User: How does this starting nanobody sit on its target, a BTB domain-containing protein from Mycenaceae?

Target: MSSPPAKRQRTEDAPITRSEIWKRDGSVVLQAANTRFRVHWSILEQSSTVFRYMQALSRPADQPSVDGCPVVEISADPRDVEQLLNALYIPTFLSQKALPLPTVGSLIRLGRKYQFKDLFDSAVARLTDEYPITLEDFDAVRG

Starting design: DVQLVESGGGLVQPGGSLRLSCAASESILRHPFMAWYRQGPGEQRELVAVINTSGNTAYADSVKGRFTISRDNAKNMVYLLMSNLRPEDTAVYYCNRLADDPWGQGTQVTVSS

Co-folded model of the target and the binder:
């Protein structure tokens, strides 16, 4: 059995790991498959329509908690989540001279999925400016 | 394991109303957030309304006050009541768990005089 992206397949017996992205003063823990990231609601909802709604409608009674933060499960590949969070937390991440194509792909996928509009637009611009690939070409391969 | 069927779309004049329906399995409705999205021609899918398991709701600014999302857990349904429709609301409407895939066929809403 091959495991598709972590968002779809996870066993309860697999160990939960903490990402290096673990902010001491975070307000939410995102869990993608078996990987947890401690980050800030304010950072997520500032840039994402989807996370803005999640924060507005989250109720503590409906969610487990870790270190006083609600745990929010998301259907995403933890490697994509790591790239998304790097883009949100590292001011110069998107200013890098050459962003690897896999990283640009992660930002397009999650930027669209979670409606990080500005990030998505920036990633698409990188795709067309630095690689001979249009968004239409990218979507045709990825679906 | 996504079993979502959208219905209730159609052609309506500006100012009119429609109620969209989403039939979903009980397992899908246990997800913390159900949502309606829409996608106009040549556009990316846009989130328009979200409802949690307790019935609390949130709306995009463009539809606030005109659209109402609701759910009926006994019937395994999520609804979108759209009123005072405008040509700008013309789109294919999709129901799904928030930020998940795959997507259903959607239901076309066309607002035209």
């Amino acid at each position: 059995m091959s495991s598709p992206p972590a968002k779809r397949q996870r066993t309860e017996d697999a160990p939960i790991t903490r990402s290096e992205i673990w902010k001491r003063d975070g307000s939410v823990v995102l869990q993608a498959a078996n990987t947890r990231f401690r980050v800030h609601w304010s950072i997520l909802e500032q840039s994402s329509t989807v996370f803005r709604y999640m924060q507005a409608l989250s109720r503590p009674a409906d969610q487990p908690s870790v270190d006083g933060c609600p745990v929010v499960e998301i259907s995403a590949d933890p490697r994509d989540v790591e790239q998304l969070l790097n883009a949100l937390y590292i001011p110069t991440f998107l200013s890098q001279k050459a962003l690897p194509l896999p990283t640009v792909g992660s930002l397009i996928r999650l930027g669209r999925k979670y409606q990080f509009k500005d990030l998505f637009d920036s990633a698409v611009a990188r795709l067309t400016d630095e690689y001979p690939i249009t968004l239409e070409d990218f979507d045709a391969v990825r679906g | 394991d996504v079993q979502l069927v959208e219905s209730g779309g159609g052609l309506v004049q500006p100012g009119g109303s429609l109620r969209l329906s989403c039939a979903a399995s009980e397992s899908i409705l246990r997800h913390p957030f159900m949502a309606w999205y829409r996608q106009g021609p040549g556009e990316q899918r846009e989130l328009v309304a979200v409802i949690n398991t307790s019935g609390n709701t949130a709306y995009a600014d463009s539809v606030k006050g005109r659209f109402t999302i609701s759910r009926d857990n006994a019937k395994n349904m999520v609804y979108l009541l759209m009123s005072n429709l405008r040509p700008e609301d013309t789109a294919v409407y999709y129901c799904n768990r928030l930020a998940d895939d795959p997507w259903g066929q959607g239901t076309q809403v066309t607002v035209s005089s």

Model: Structures and binding effects here all come from computation, not measurement. Numbering runs sequentially along each chain. The binder's Phe33, Leu47, Val50, Ala58 and Leu98 cover a hydrophobic helical patch formed by target Val50, Tyr53, Met54 and Leu57. Nearby, binder Ser54 hydrogen-bonds to target Arg59, and binder Asp101 forms a salt bridge with target Lys113.

User: What does mutating the binder's Val50 to Ile in CDR2 do?

Model: It scores below the start. Both side chains pack against target Tyr53 and Leu57, but the binder's Ala99 and Asp101 lose contacts. The extra bulk may shift the fit.

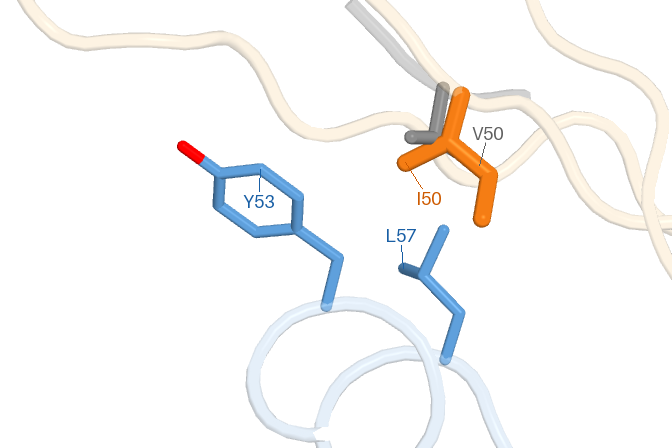
Val50 to Ile near target Tyr53 and Leu57, with the old side chain gray, the new one orange and target residues blue. Dashes in these pictures mark polar contacts in a single prediction; only those that persist from model to model count as bonds in the text.

User: And Ala99 to Asn in CDR3?

Model: That is a large predicted loss. Asn keeps alanine's contact with target Tyr114 and adds a backbone hydrogen bond to Lys113, but binder Gln44 loses its bond to target Arg112. A larger polar group may fit poorly here.

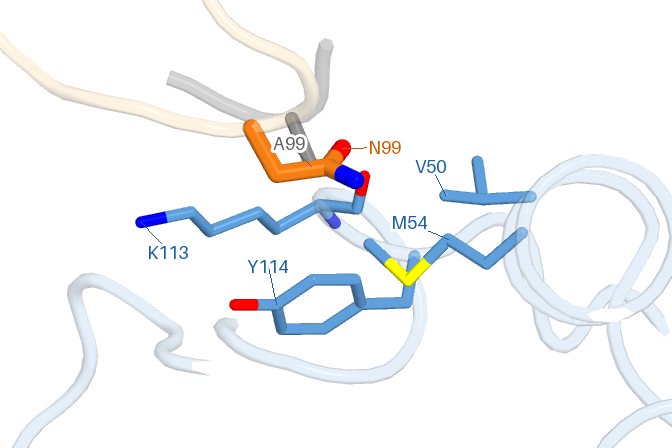
Ala99 to Asn beside target Lys113 and Tyr114.

User: What about Phe33 to Lys in CDR1, with Val50 to Ile?

Model: The calculation disfavors the pair. Lys only grazes target Met54 and Leu57, where the ring packed, and Ile loses touch with target Tyr53. A charged side chain probably covers this greasy surface less well.

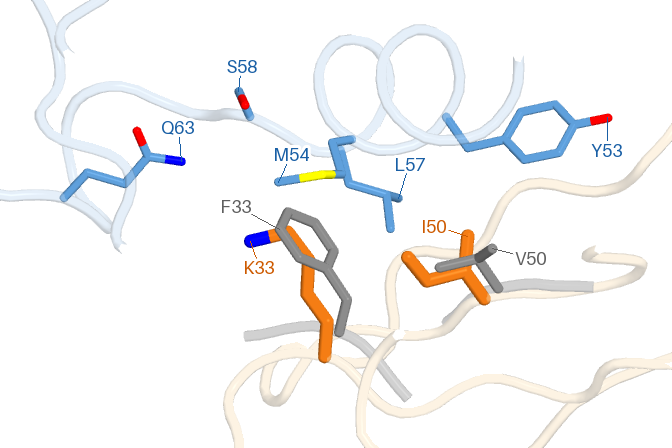
Phe33 to Lys and Val50 to Ile near target Tyr53, Met54 and Leu57.

User: How does Leu98 to Tyr in CDR3 fare?

Model: It is a far poorer predicted binder. Leucine rests on target Val50 and Met54, while the tyrosine candidate cannot be placed reliably. The ring may be too big.

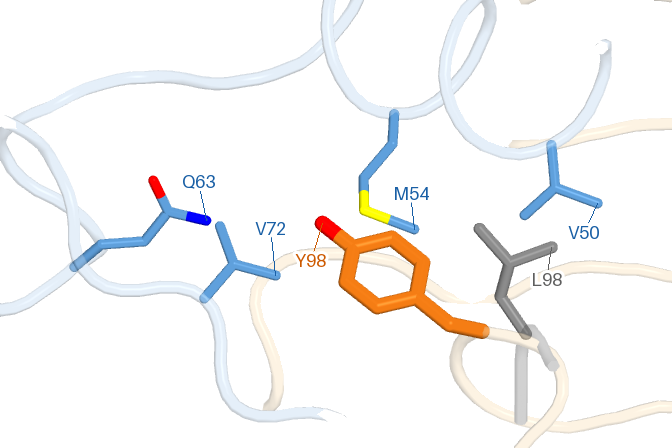
Leu98 to Tyr near target Val50 and Met54.

User: Suppose Thr53 to Asn and Tyr59 to Arg, both in CDR2, accompany Ala99 to Asn?

Model: The combination is computed to be unfavorable. Position 53 loses a faint contact with target Asp62, while 59 keeps its backbone bond to target Tyr53. Binder Asn99 again bonds to target Lys113, but binder Gln44 and Asp101 lose their polar links. Why this costs less than Asn99 alone is unclear.

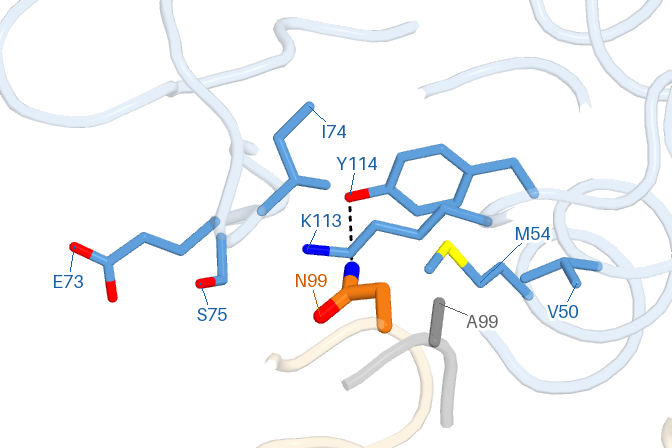
Ala99 to Asn with target Lys113 and Tyr114.

User: What about Ser54 to Asp in CDR2, with Asp100 to Phe in CDR3?

Model: This is a predicted gain and becomes the best design so far. Asp54 replaces a hydrogen bond to target Arg59 with a salt bridge. Phe100 packs against target Ile74 and Ser75, where aspartate hardly reached the surface. Either charge pairing or added nonpolar contact could be responsible.

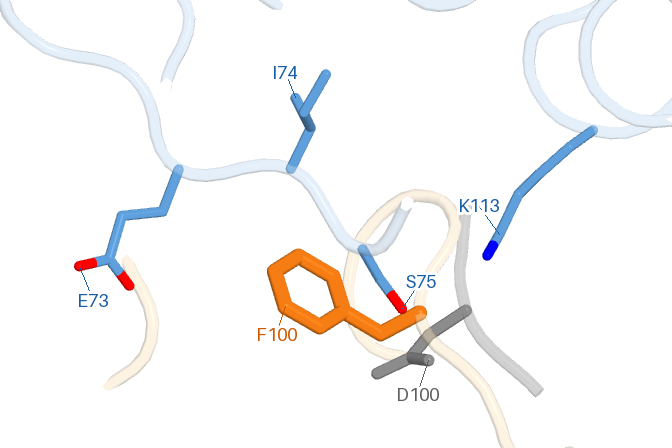
Asp100 to Phe beside target Glu73, Ile74 and Ser75.

User: And changing that Asp54 to Asn?

Model: It scores above the best design so far and is carried forward. The salt bridge goes, but packing on target Arg59 remains, and binder Asn52 and Thr53 gain contacts with target Arg59 and Asp62, respectively. A neutral amide may suit a target loop bearing both charges.

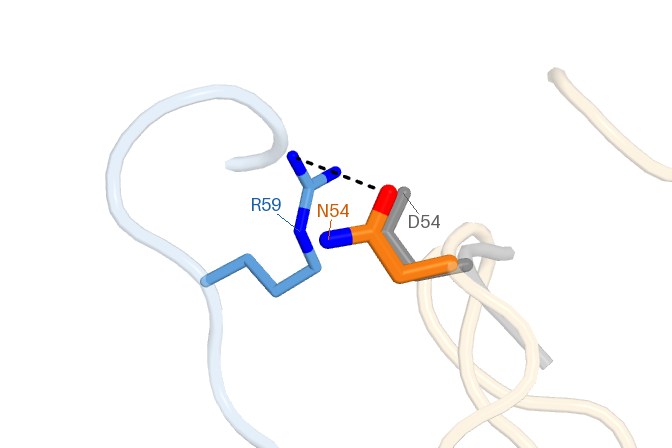
Asp54 to Asn next to target Arg59.

User: What happens with Leu29 to Ile in CDR1 and Leu98 to Val?

Model: The calculation strongly disfavors them. Position 29 has no stable contact either way. The shorter Val98 keeps target Met54 but loses target Val50, and binder Asn52 and Thr53 let go of target Arg59. Neither mutation can be singled out.

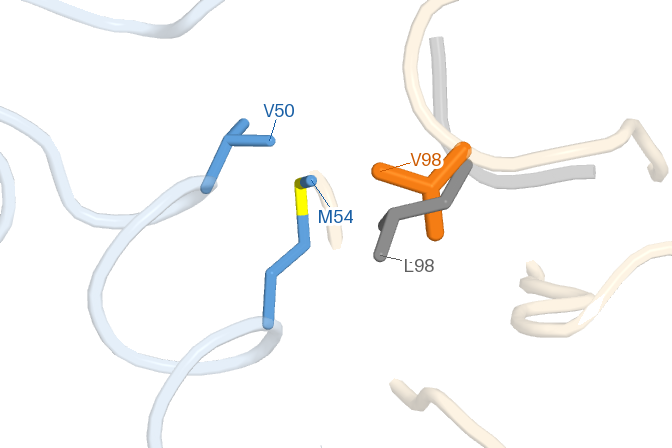
Leu98 to Val near target Val50 and Met54.

User: How about His31 to Phe in CDR1, Ala58 to Glu in CDR2, and Leu98 to Val?

Model: Together they are favored by the calculation, giving a new best design so far. Position 31 makes no lasting contact before or after, and Val98 again keeps only target Met54. The longer Glu58 adds target Ala56 to its contacts with Tyr53 and Leu57. Binder Pro32 now meets target Gln63, and binder Arg97 pairs with target Glu73, though two backbone bonds disappear. Valine's effect may depend on its companions.

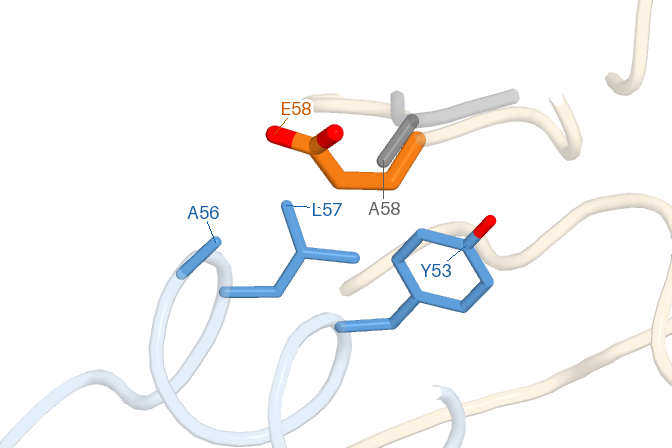
Ala58 to Glu alongside target Tyr53, Ala56 and Leu57.

User: What does Pro32 to Thr in CDR1 do?

Model: It scores far below the best design so far. Proline's contact with target Gln63 vanishes, as do binder Thr53's hydrogen bonds to target Arg59 and Asp62. The rigid ring may help hold the neighboring loops in place.

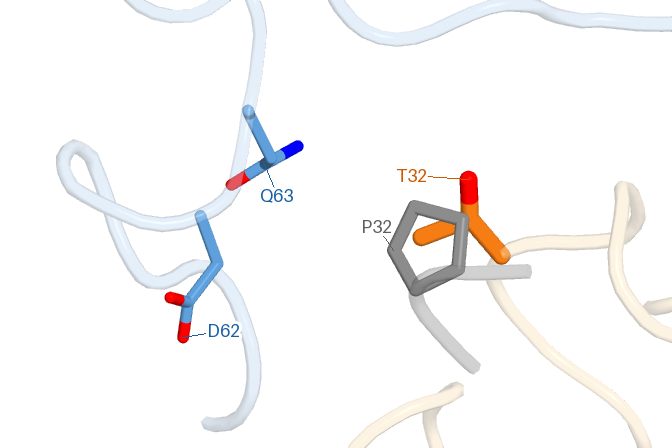
Pro32 to Thr near target Asp62 and Gln63.

User: And Pro32 to Ser with Asp101 to Thr in CDR3?

Model: The predicted loss is large. The mutations remove the proline touching target Gln63 and the charge pairing with target Lys113. The new placement is too uncertain to say what replaces those contacts.

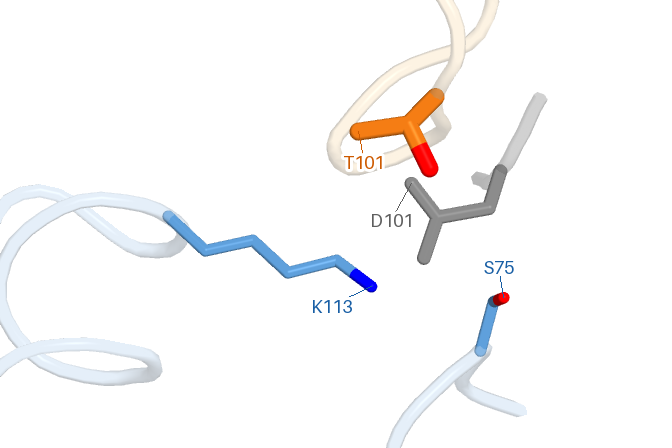
Asp101 to Thr near target Ser75 and Lys113.

User: What about Asp101 to Gly alone?

Model: That is computed to be highly unfavorable. Aspartate has a salt bridge to target Lys113 and a backbone bond to Ser75, and glycine keeps neither. Binder Pro32 and Gln44 also lose contacts, suggesting that the acid anchors the wider interface.

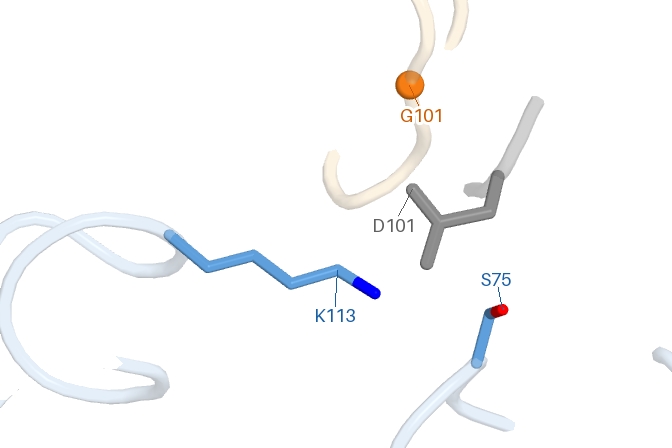
Asp101 to Gly with target Ser75 and Lys113.

User: How does Thr57 to His in CDR2 compare?

Model: It scores about level, so threonine stays. Both side chains merely brush target Leu57, which probably leaves little to gain or lose.

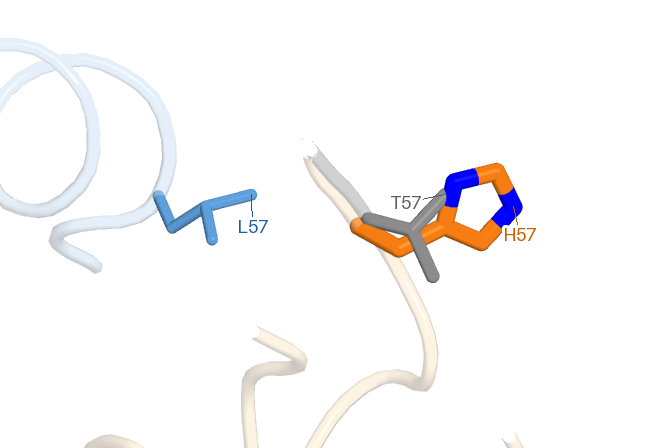
Thr57 to His near target Leu57.

User: What if Val50 to Ala, Ala99 to Gly and Asp101 to Ile come together?

Model: This candidate is a much poorer predicted binder, with no dependable placement. It trims side chains that touched target Tyr53, Leu57 and Tyr114 and removes the acid facing target Lys113. Any of these could contribute.

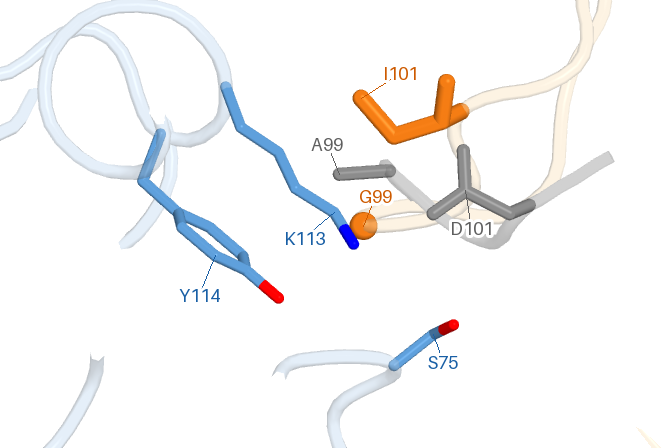
Ala99 to Gly and Asp101 to Ile near target Ser75, Lys113 and Tyr114.

User: And Asn56 to Leu, Glu58 to Leu and Tyr59 to Leu, all in CDR2?

Model: They score below the best design so far. Leu56 packs on target Leu57, which asparagine only skimmed, and Leu59 retains the backbone bond to target Tyr53. However, Leu58 misses target Ala56, and binder Pro32, Asn52 and Thr53 lose contacts. Extra hydrophobicity does not appear to compensate.

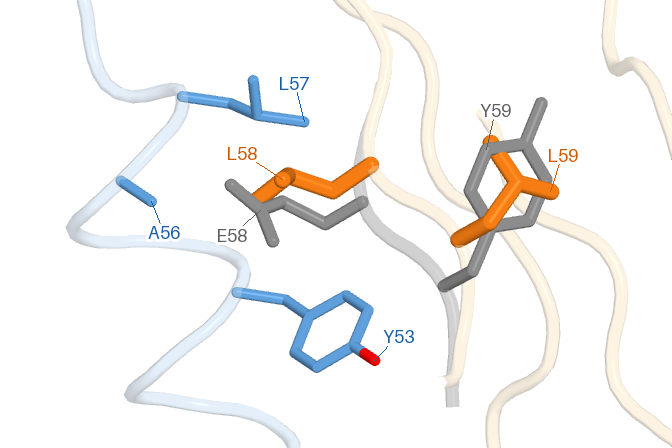
Glu58 to Leu and Tyr59 to Leu beside target Tyr53, Ala56 and Leu57.

User: What about Phe33 to Tyr, Tyr59 to Phe and Asp101 to Leu?

Model: The result is a large predicted loss. Tyr33 adds a hydrogen bond to the backbone of target Met54 but loses target Ser58, while Phe59 keeps its backbone bond. Leu101 scarcely reaches target Lys113. The missing salt bridge is a plausible cause, given the glycine result, but is not isolated here.

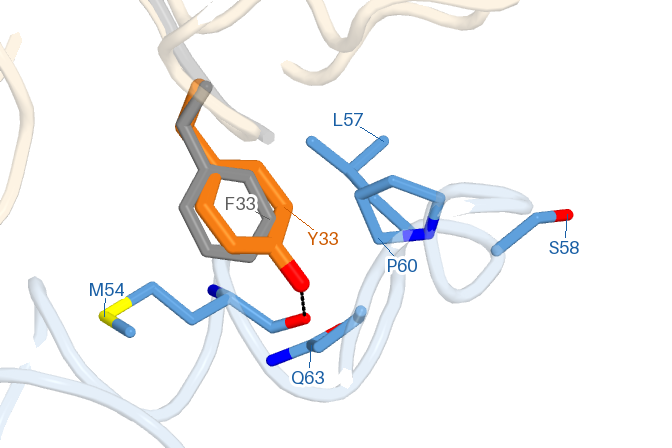
Phe33 to Tyr near target Met54, Leu57 and Ser58.

User: Which design comes out best overall?

Model: The one carrying His31 to Phe, Ser54 to Asn, Ala58 to Glu, Leu98 to Val and Asp100 to Phe. It scores far above the start, with a confidently predicted interface.

Final design: DVQLVESGGGLVQPGGSLRLSCAASESILRFPFMAWYRQGPGEQRELVAVINTNGNTEYADSVKGRFTISRDNAKNMVYLLMSNLRPEDTAVYYCNRVAFDPWGQGTQVTVSS

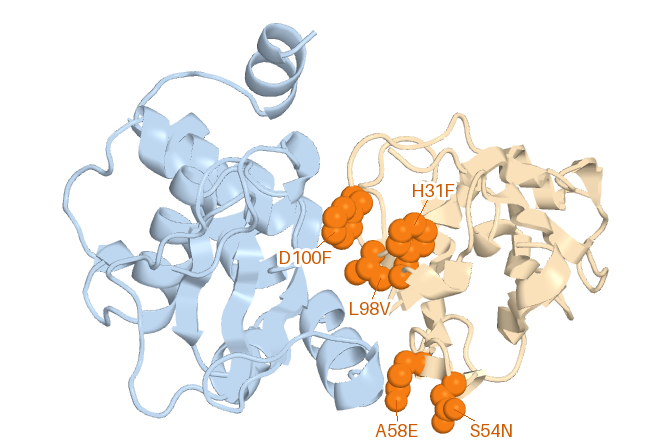
The whole final complex, with the target pale blue, the binder pale orange and side chains that differ from the start as orange spheres.

User: What does this target want from a binder?

Model: The predictions favor closely fitting nonpolar side chains, the binder's Phe33, Leu47, Val50 and Val98, over target Val50, Tyr53, Met54 and Leu57. They also favor an acid at binder 101 facing target Lys113, a small alanine at 99 against target Tyr114, and proline at 32 beside target Gln63. Near target Arg59 and Asp62, the preferred arrangement is neutral and polar, with binder Asn52, Thr53 and Asn54. Binder Phe100 against target Ile74 and Glu58 against target Ala56 belong to favored combinations, though their separate contributions are unknown.

The calculations argue against enlarging binder positions 50, 98 or 99, replacing Pro32, or removing the charge at 101. A new local contact is no guarantee of a predicted gain, especially when contacts elsewhere give way.